Nanobody substitutions at a helical site on a TetR-like domain

The site on this Streptomyces tetracyclin repressor-like C-terminal domain-containing protein poses a mixed chemical problem. Its helices expose alanine, leucine and isoleucine beside acidic and basic side chains, so a binder must cover nonpolar surface while leaving the charges paired or solvated.

Target sequence: MLESGDGTTYPEPGTDPRAVITAFLRSLRHGLDNPATASALMALAAQADRDPGAAHALAKISEDRHHALNRLLEPSGTQISADDFAQLVGPVMFRRFLDRRPVTDATIDTVVTHWLTSTRQPDGLPS

Starting nanobody sequence: QVQLQESGGGLVQAGGSLRLSCAASGNIFGINSMGWYRQAPGKEREFVAAILSDGYTKYADSVKGRFTISRDNAKNTVYLQMNSLKPEDTAVYYCASWVWPYWGQGTQVTVSS

Modelled complex:
């Protein structure tokens, strides 16, 4: 139907895991480019060592994002473990919040390709 | 395919109240954690309130005690009750998912003095 108010195309379920995961990471990048969203998330992170409620909220957001990605991947039969989820989103989070360099399409493509070649064996090739 | 629809905005006198709604339609993943944001003319979009999947709420300091976020999971709808409105609350209000950065088109709130 309609795109978001800022024109971003959002992820949909699909049978091609590369396309789904790529769209998911592009959507995450877009959301984190909004300073209000990024600031709210980082306020939780800043409080987490001293506030169990903030730590809980961060974990819940991460769990919810992980489960949402796996729901999008259901038509493909792909499932991403919690550890692999962290490896997929980690570079986006690191670039956005720590080294503060752009999250390029090339960065996202690299992350998705590494996951696909290291965790999948669609034709029996050794990994 | 996912749509977020804000409603409930309008013109109100200072001290008045409005209740905003954010209804989600389509096959929504991760709608359980939602937030409200606002953008006044010439300013950056700012965080207003959030409600997470387990009911945890967080508010911007400027709205604490005046605004209340709530959720009706059966209707896939999040509400923002805004009381004691001030002219500084004038803005377009947007809802968004914290899991998926889906944004609605926004609803205008104008508070006259």
């Amino acid at each position: 139907m309609l795109e978001s108010g800022d024109g971003t195309t959002y992820p949909e379920p699909g049978t091609d895991p590369r396309a789904v995961i790529t769209a998911f990471l592009r959507s995450l990048r877009h959301g984190l480019d909004n300073p209000a969203t990024a600031s709210a998330l980082m306020a939780l992170a800043a409080q987490a060592d001293r506030d169990p409620g903030a730590a809980h909220a961060l974990a819940k957001i991460s769990e919810d994002r992980h489960h949402a990605l796996n729901r999008l991947l259901e038509p493909s039969g792909t499932q991403i473990s919690a550890d692999d989820f962290a490896q997929l989103v980690g570079p986006v989070m690191f670039r956005r919040f720590l080294d503060r360099r752009p999250v390029t399409d090339a960065t996202i493509d690299t992350v998705v390709t590494h996951w696909l070649t290291s965790t999948r064996q669609p034709d029996g090739l050794p990994s | 395919q996912v749509q977020l629809q804000e409603s409930g905005g309008g013109l109100v006198q200072a001290g008045g109240s409005l209740r905003l709604s954010c209804a989600a339609s389509g096959n929504i993943f991760g709608i359980n954690s939602m937030g409200w944001y606002r953008q006044a003319p010439g300013k950056e979009r700012e965080f207003v309130a959030a409600i997470l999947s387990d009911g945890y709420t967080k508010y911007a300091d400027s709205v604490k005690g005046r605004f209340t976020i709530s959720r009706d999971n059966a209707k896939n709808t999040v509400y923002l009750q805004m009381n004691s409105l001030k002219p500084e609350d004038t803005a377009v209000y947007y809802c968004a998912s914290w899991v998926w950065p889906y944004w609605g088109q926004g609803t205008q709130v104008t508070v006259s003095s």

All structures and outcomes here are computed predictions, untested by experiment. Numbering is sequential along each chain and follows no antibody scheme.

In the starting complex, the binder's CDR1 loop lies against target Arg71 and Leu72, and CDR2 follows the target helix from Gly53 to Asp64. CDR3 reaches from target Ile61 and Arg65 across to Tyr10. Each variant is built on and compared with the template, meaning the best design up to that point.

(1) The first variant combines P101V and Y102V, and the predicted verdict is neutral for binding. In CDR3, Val101 keeps the proline's contact with target Gly31, leaves Ser27 and adds a backbone hydrogen bond to Tyr10. Binder Val102 rests on target Tyr10 as the tyrosine does. Contacts elsewhere are both gained and lost, perhaps offsetting one another. The starting design remains the template.

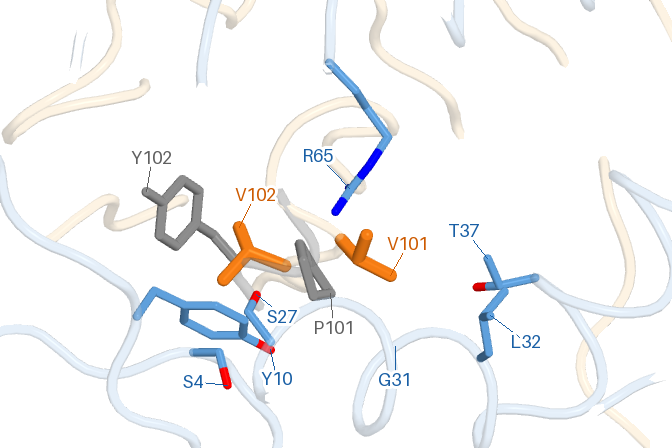
P101V and Y102V, with old side chains in gray, new ones in orange and target residues, including Tyr10, Ser27 and Gly31, in blue. Dashes in these pictures mark polar contacts in a single prediction; a bond that most other predictions lack is treated as absent in the text.

(2) Predicted affinity for L52F is improved. In CDR2, Leu52 lies against target Ala57 and Ile61, and phenylalanine keeps these partners while extending to Lys60. The ring probably covers more of the helix face, including the hydrocarbon stem of the lysine. The gain comes although binder Trp98 leaves target Leu44 and binder Trp103 loses its backbone hydrogen bond to target Gly5. L52F enters the template.

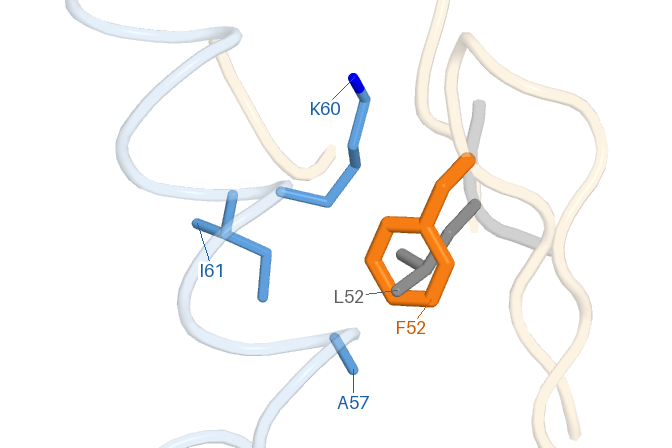
L52F beside target Ala57, Lys60 and Ile61.

(3) Consider Y56T, which is predicted to hurt binding. The binder's Tyr56, also in CDR2, rests on target Gly53 and His56, whereas threonine only grazes His56. The short, branched side chain apparently cannot span the gap that the ring fills. The template keeps tyrosine.

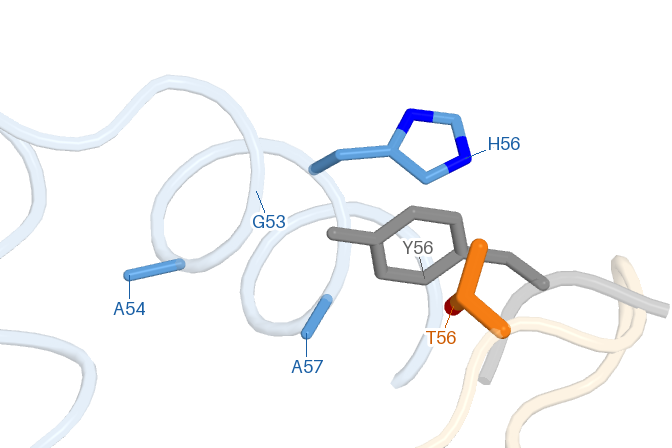
Y56T with target Gly53, Ala54, His56 and Ala57.

(4) The variant carrying G30P and Y56Q seems, as modelled, to bind far less strongly than the template. Binder position 30 has no steady target contact as glycine or proline. Gln56 replaces the tyrosine's packing with glancing contacts to target Leu44, Gly53 and Ala57, and binder Phe29 loses target Leu72. Proline may distort CDR1 while glutamine loosens CDR2, but their effects cannot be separated. Neither is kept.

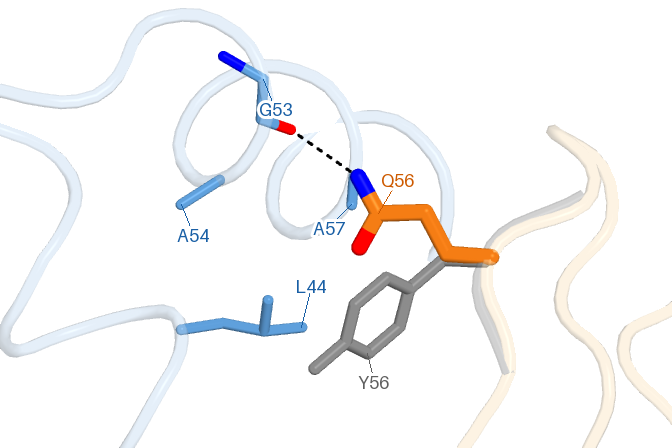
Y56Q near target Leu44, Gly53, Ala54 and Ala57, with the old binder laid onto the new pose.

(5) For W100A, the computed verdict is destabilizing for binding. The binder's Trp100 bridges target Tyr10 and Pro11 to Phe24, Ala68 and Leu72, and alanine retains only Tyr10. New hydrogen bonds, from binder Lys58 to target Gln47 and from the binder's Val99 backbone to target Arg65, apparently do not repay the lost nonpolar burial. Tryptophan stays.

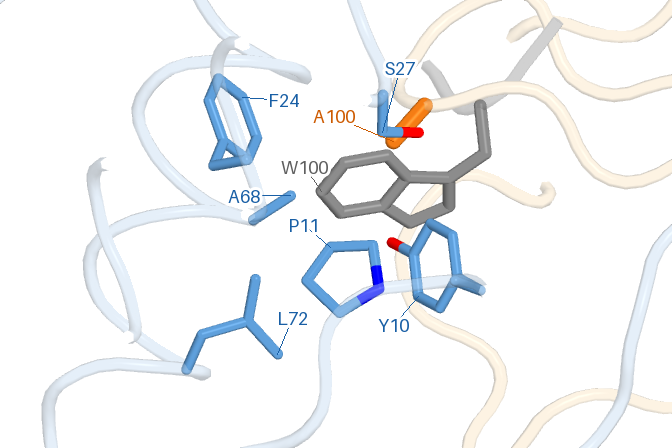
W100A among target Tyr10, Pro11, Phe24, Ala68 and Leu72.

(6) Modelled affinity for S53F is severely compromised. Binder Ser53 hydrogen bonds to target Asp64, while phenylalanine lies across Glu63, Asp64 and His67, probably shielding the carboxylates from water without offering a polar partner. Binder Asp54 gains a salt bridge to target Lys60, but loses its hydrogen bond to His56 and approaches the like charge of Glu63. Binder Phe29 and Phe52 also lose target Leu72 and Ala57, respectively. The substitution is dropped.

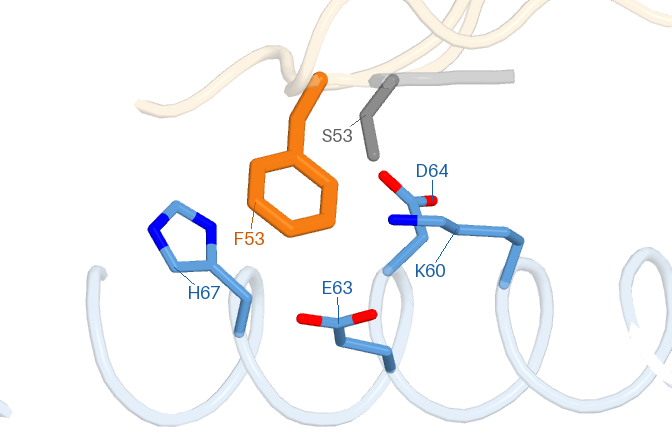
S53F with target Lys60, Glu63, Asp64 and His67.

(7) Next comes P101I, which is expected to hurt binding. In this template binder Pro101 touches target Gly31, and isoleucine extends to Leu28 and Thr37 as well, while binder Asp54 loses contact with target Lys60. The contacts do not readily explain the decline, since local packing increases. The template is unchanged.

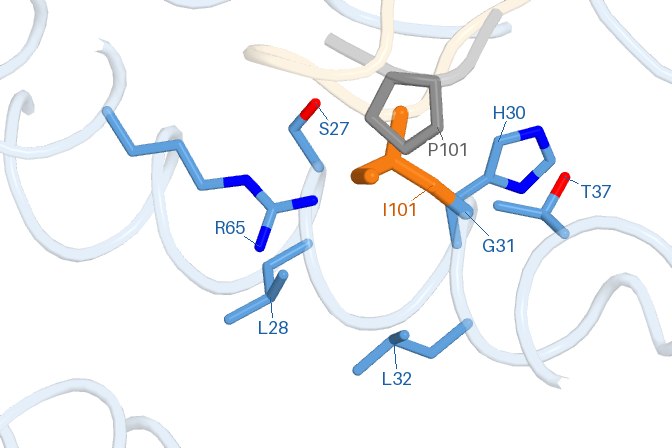
P101I near target Ser27, Leu28, Gly31 and Thr37.

(8) The Y102F variant appears in the prediction to bind less strongly than the template. Here binder Tyr102 lies against target Thr8, Thr9, Tyr10 and His30, and hydrogen bonds to Ser27 and the Thr9 backbone. Phenylalanine lacks these bonds and contacts target Ser4 and Tyr10, suggesting that the hydroxyl holds the ring in position. Y102F is not carried forward.

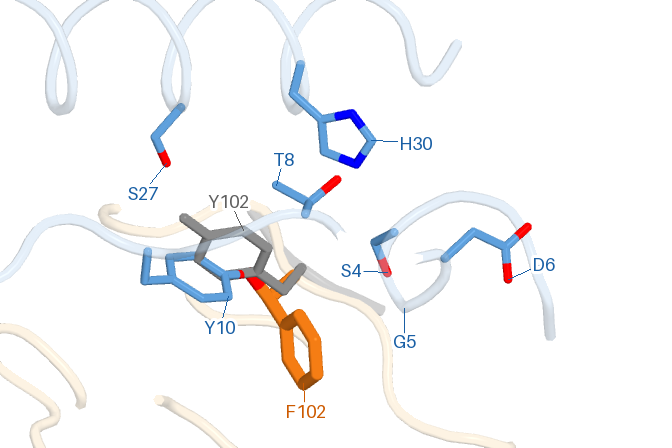
Y102F with target Ser4, Thr8, Tyr10, Ser27 and His30.

(9) The predicted verdict on Y56L is destabilizing for binding. The binder's tyrosine covers target Gly53 and His56, whereas leucine shifts to His56 and Ala57. Nonpolar contact alone thus seems insufficient, and a flat ring may fit better over the backbone that glycine leaves exposed. The template retains Tyr56.

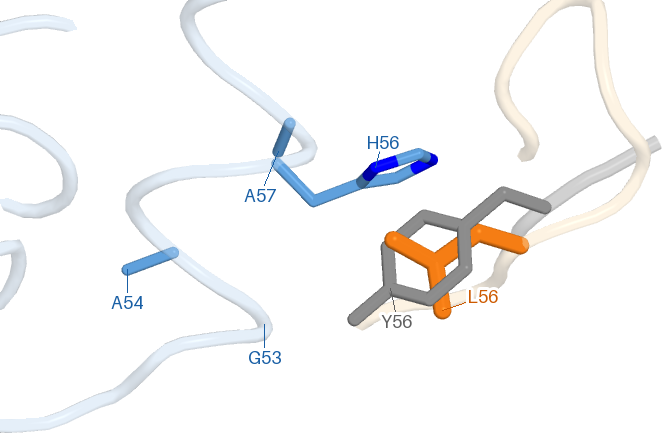
Y56L beside target Gly53, Ala54, His56 and Ala57.

(10) Computed affinity for F52G with Y102M is severely compromised. The substitutions remove the binder rings that meet target Ala57, Lys60 and Ile61 on one side and the loop around Tyr10 on the other. The variant cannot be placed reliably on the target, so its contacts are unknown, and neither substitution can be blamed alone. Both are discarded.

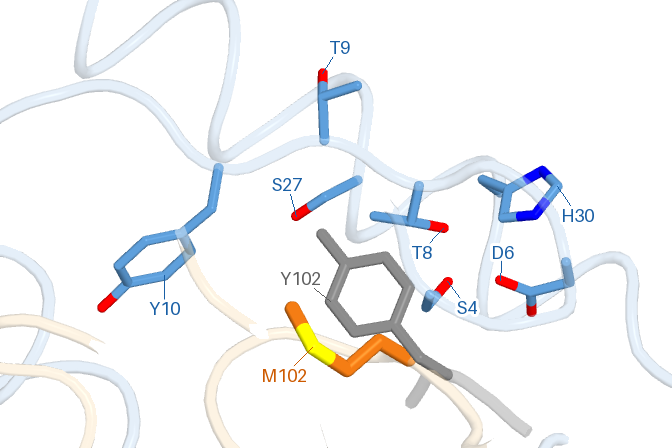
Y102M near target Thr8, Thr9, Tyr10, Ser27 and His30.

(11) Consider W98Y, which is predicted to hurt binding greatly. The binder's Trp98 sits against target Ala40 and Ile61, and its backbone hydrogen bonds to Arg65. With tyrosine, no dependable binding geometry emerges. A smaller ring ending in a hydroxyl may be poorly suited to this nonpolar patch. Trp98 stays.

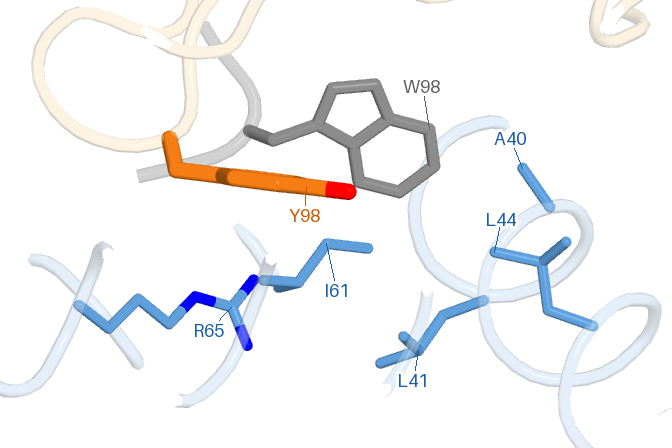
W98Y laid onto the earlier design's pose, with target Ala40, Leu41, Leu44, Ile61 and Arg65.

(12) The S53R variant seems, as modelled, to bind more strongly than the template. Where serine offers target Asp64 a hydrogen bond, arginine forms a salt bridge and a backbone hydrogen bond with it, and also lies against His67. Binder Asp54 trades its hydrogen bond to target His56 for a salt bridge with Lys60. That trade and the His67 contact also occur with S53F, so pairing with the charge of Asp64 is the likelier source of the gain. S53R joins L52F in the template.

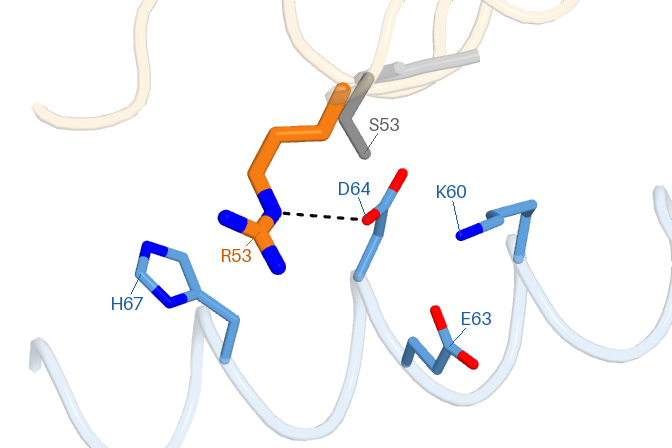
S53R with target Lys60, Glu63, Asp64 and His67.

(13) For P101H with Y102N, the computed verdict is stabilizing for binding. Binder Pro101 now contacts target Ser27, His30 and Gly31, and histidine exchanges His30 for Leu28. Binder Asn102 has no steady partner, giving up the tyrosine's packing and hydrogen bond with target Tyr10. These contacts do not account for the gain, particularly as P101I also reaches target Leu28, and neither substitution is tested alone. Both enter the template.

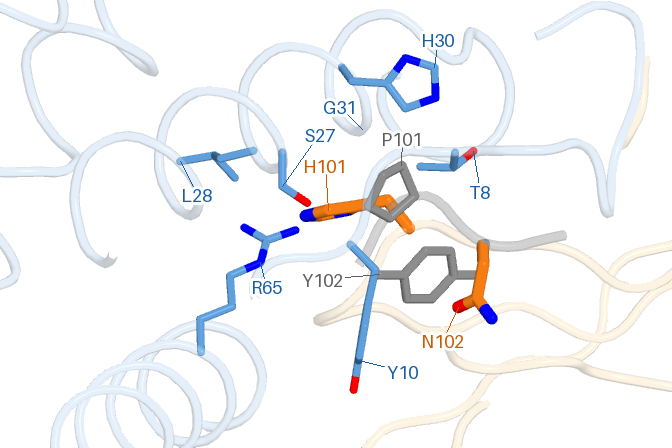
P101H and Y102N near target Tyr10, Ser27, Leu28, His30 and Gly31.

(14) Predicted affinity for Y56L, made on the new template, is severely compromised. Binder Tyr56 here hydrogen bonds to the backbone of target Gly53 and rests on His56 and Ala57. Leucine preserves the packing but cannot form the bond, and binder Lys58 also loses target Gly53. The missing hydrogen bond may explain why the penalty exceeds that in variant 9. Tyrosine is retained.

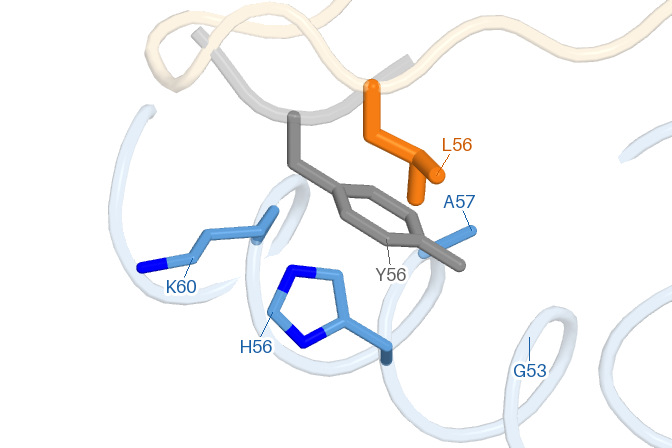
Y56L with target Gly53, His56, Ala57 and Lys60.

(15) Next comes F29S, which is expected to hurt binding greatly. In CDR1, Phe29 covers target Arg71 and Leu72, while the serine variant has no trustworthy modelled position. The ring probably anchors this edge of the interface, a role that a small polar side chain cannot fill. The template keeps Phe29.

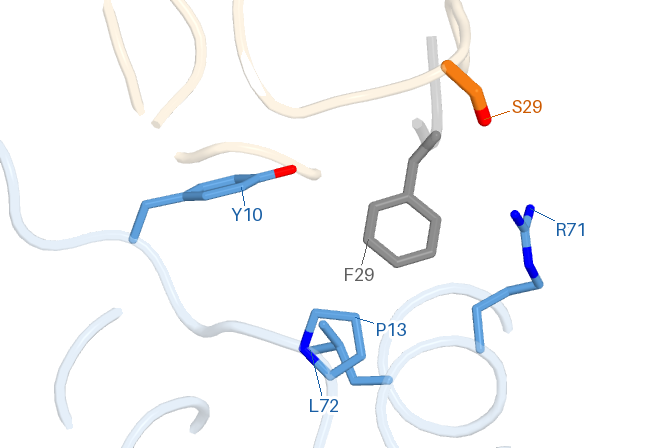
F29S laid onto the earlier design's pose, with target Tyr10, Pro13, Arg71 and Leu72.

(16) The V99N variant appears in the prediction to bind far less strongly than the template. Binder Val99 nestles against target Asp64 and Arg65, and with asparagine the arrangement of the complex becomes uncertain. Although these neighbors are charged, valine presumably meets their nonpolar portions, and its branching may also help shape CDR3. Valine stays.

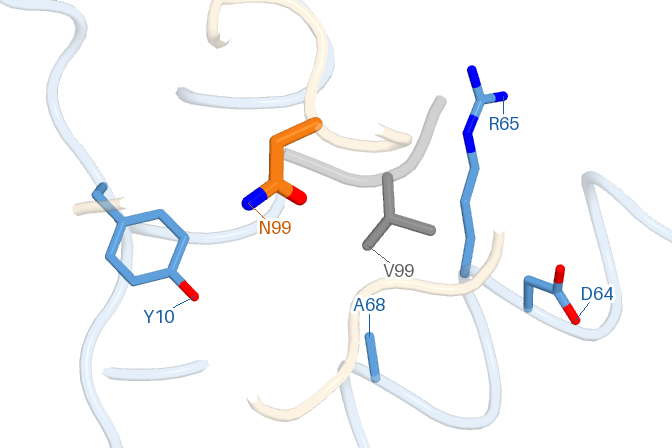
V99N laid onto the earlier design's pose, with target Tyr10, Asp64, Arg65 and Ala68.

(17) The predicted verdict on F52V is strongly destabilizing for binding. Binder Phe52 spans target Ala57, Lys60 and Ile61, whereas the valine variant yields no reliable complex. Together with the advantage of phenylalanine over leucine, this suggests that the position needs reach and breadth as well as hydrophobicity. Phe52 is retained.

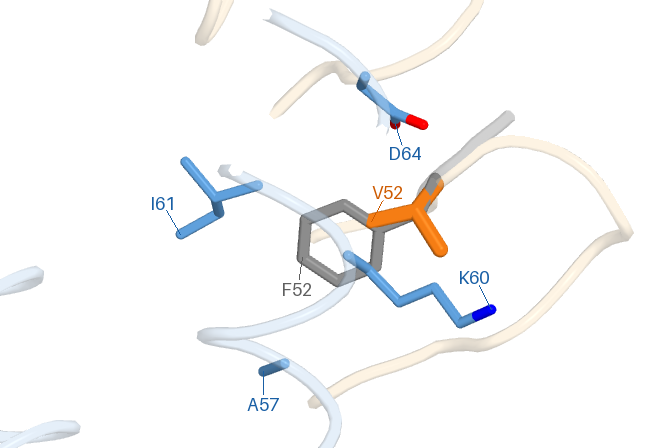
F52V laid onto the earlier design's pose, with target Ala57, Lys60, Ile61 and Asp64.

(18) Modelled affinity for W98F is compromised. Phenylalanine keeps the tryptophan's contact with target Ile61 and its backbone hydrogen bond to Arg65, but no longer reaches Thr37 or Ala40. Binder Trp103 and Tyr37 pick up those residues, apparently without making good the loss. As tyrosine also fares poorly here, the larger indole probably bridges the target helices better. The template is unchanged.

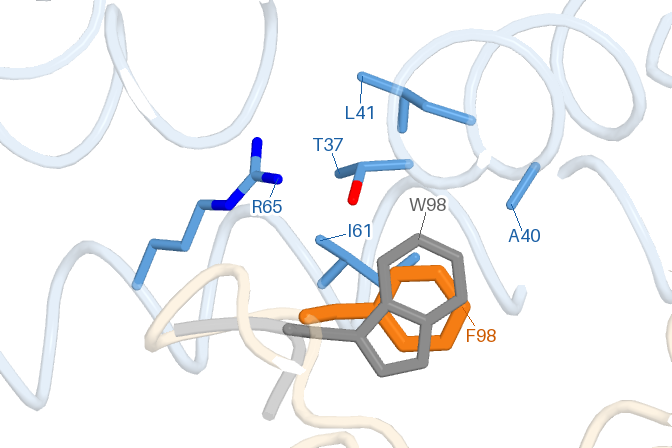
W98F among target Thr37, Ala40, Leu41, Ile61 and Arg65.

The best design overall carries L52F, S53R, P101H and Y102N. It is predicted to bind far better than the starting nanobody, and its interface is modelled with confidence.

Final sequence: QVQLQESGGGLVQAGGSLRLSCAASGNIFGINSMGWYRQAPGKEREFVAAIFRDGYTKYADSVKGRFTISRDNAKNTVYLQMNSLKPEDTAVYYCASWVWHNWGQGTQVTVSS

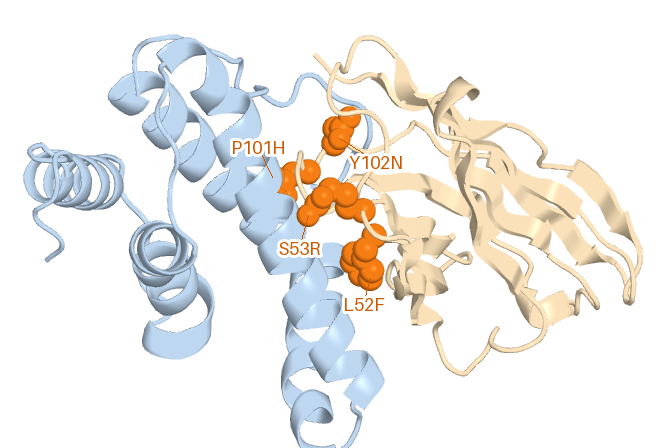
The whole final complex, with the target in pale blue, the binder in pale orange and the side chains that differ from the start as orange spheres.

Against this target, the predictions favor broad aromatic packing with polar partners for the exposed charges. In CDR2, they favor Phe52 over target Ala57, Lys60 and Ile61, a positive Arg53 at target Asp64, and Tyr56 with its ring and hydroxyl near target Gly53. Binder Asp54 and Lys58 add salt bridges to target Lys60 and Asp51, although neither position is varied. In CDR1, the preference is for the ring of Phe29 against target Arg71 and Leu72.

In CDR3, the predictions favor tryptophan at 98 between target Ala40 and Ile61, a compact nonpolar valine at 99, and tryptophan at 100 linking the target's Tyr10 loop to Ala68 and Leu72. Binder His101 and Asn102 are supported only as a pair. The changes to avoid, on this computed evidence, are smaller side chains at binder positions 29, 52, 56, 98 and 100, a polar amide at 99, and a nonpolar ring at 53 facing the target's acidic residues. Isoleucine at 101 and phenylalanine at 102 are each disfavored as well.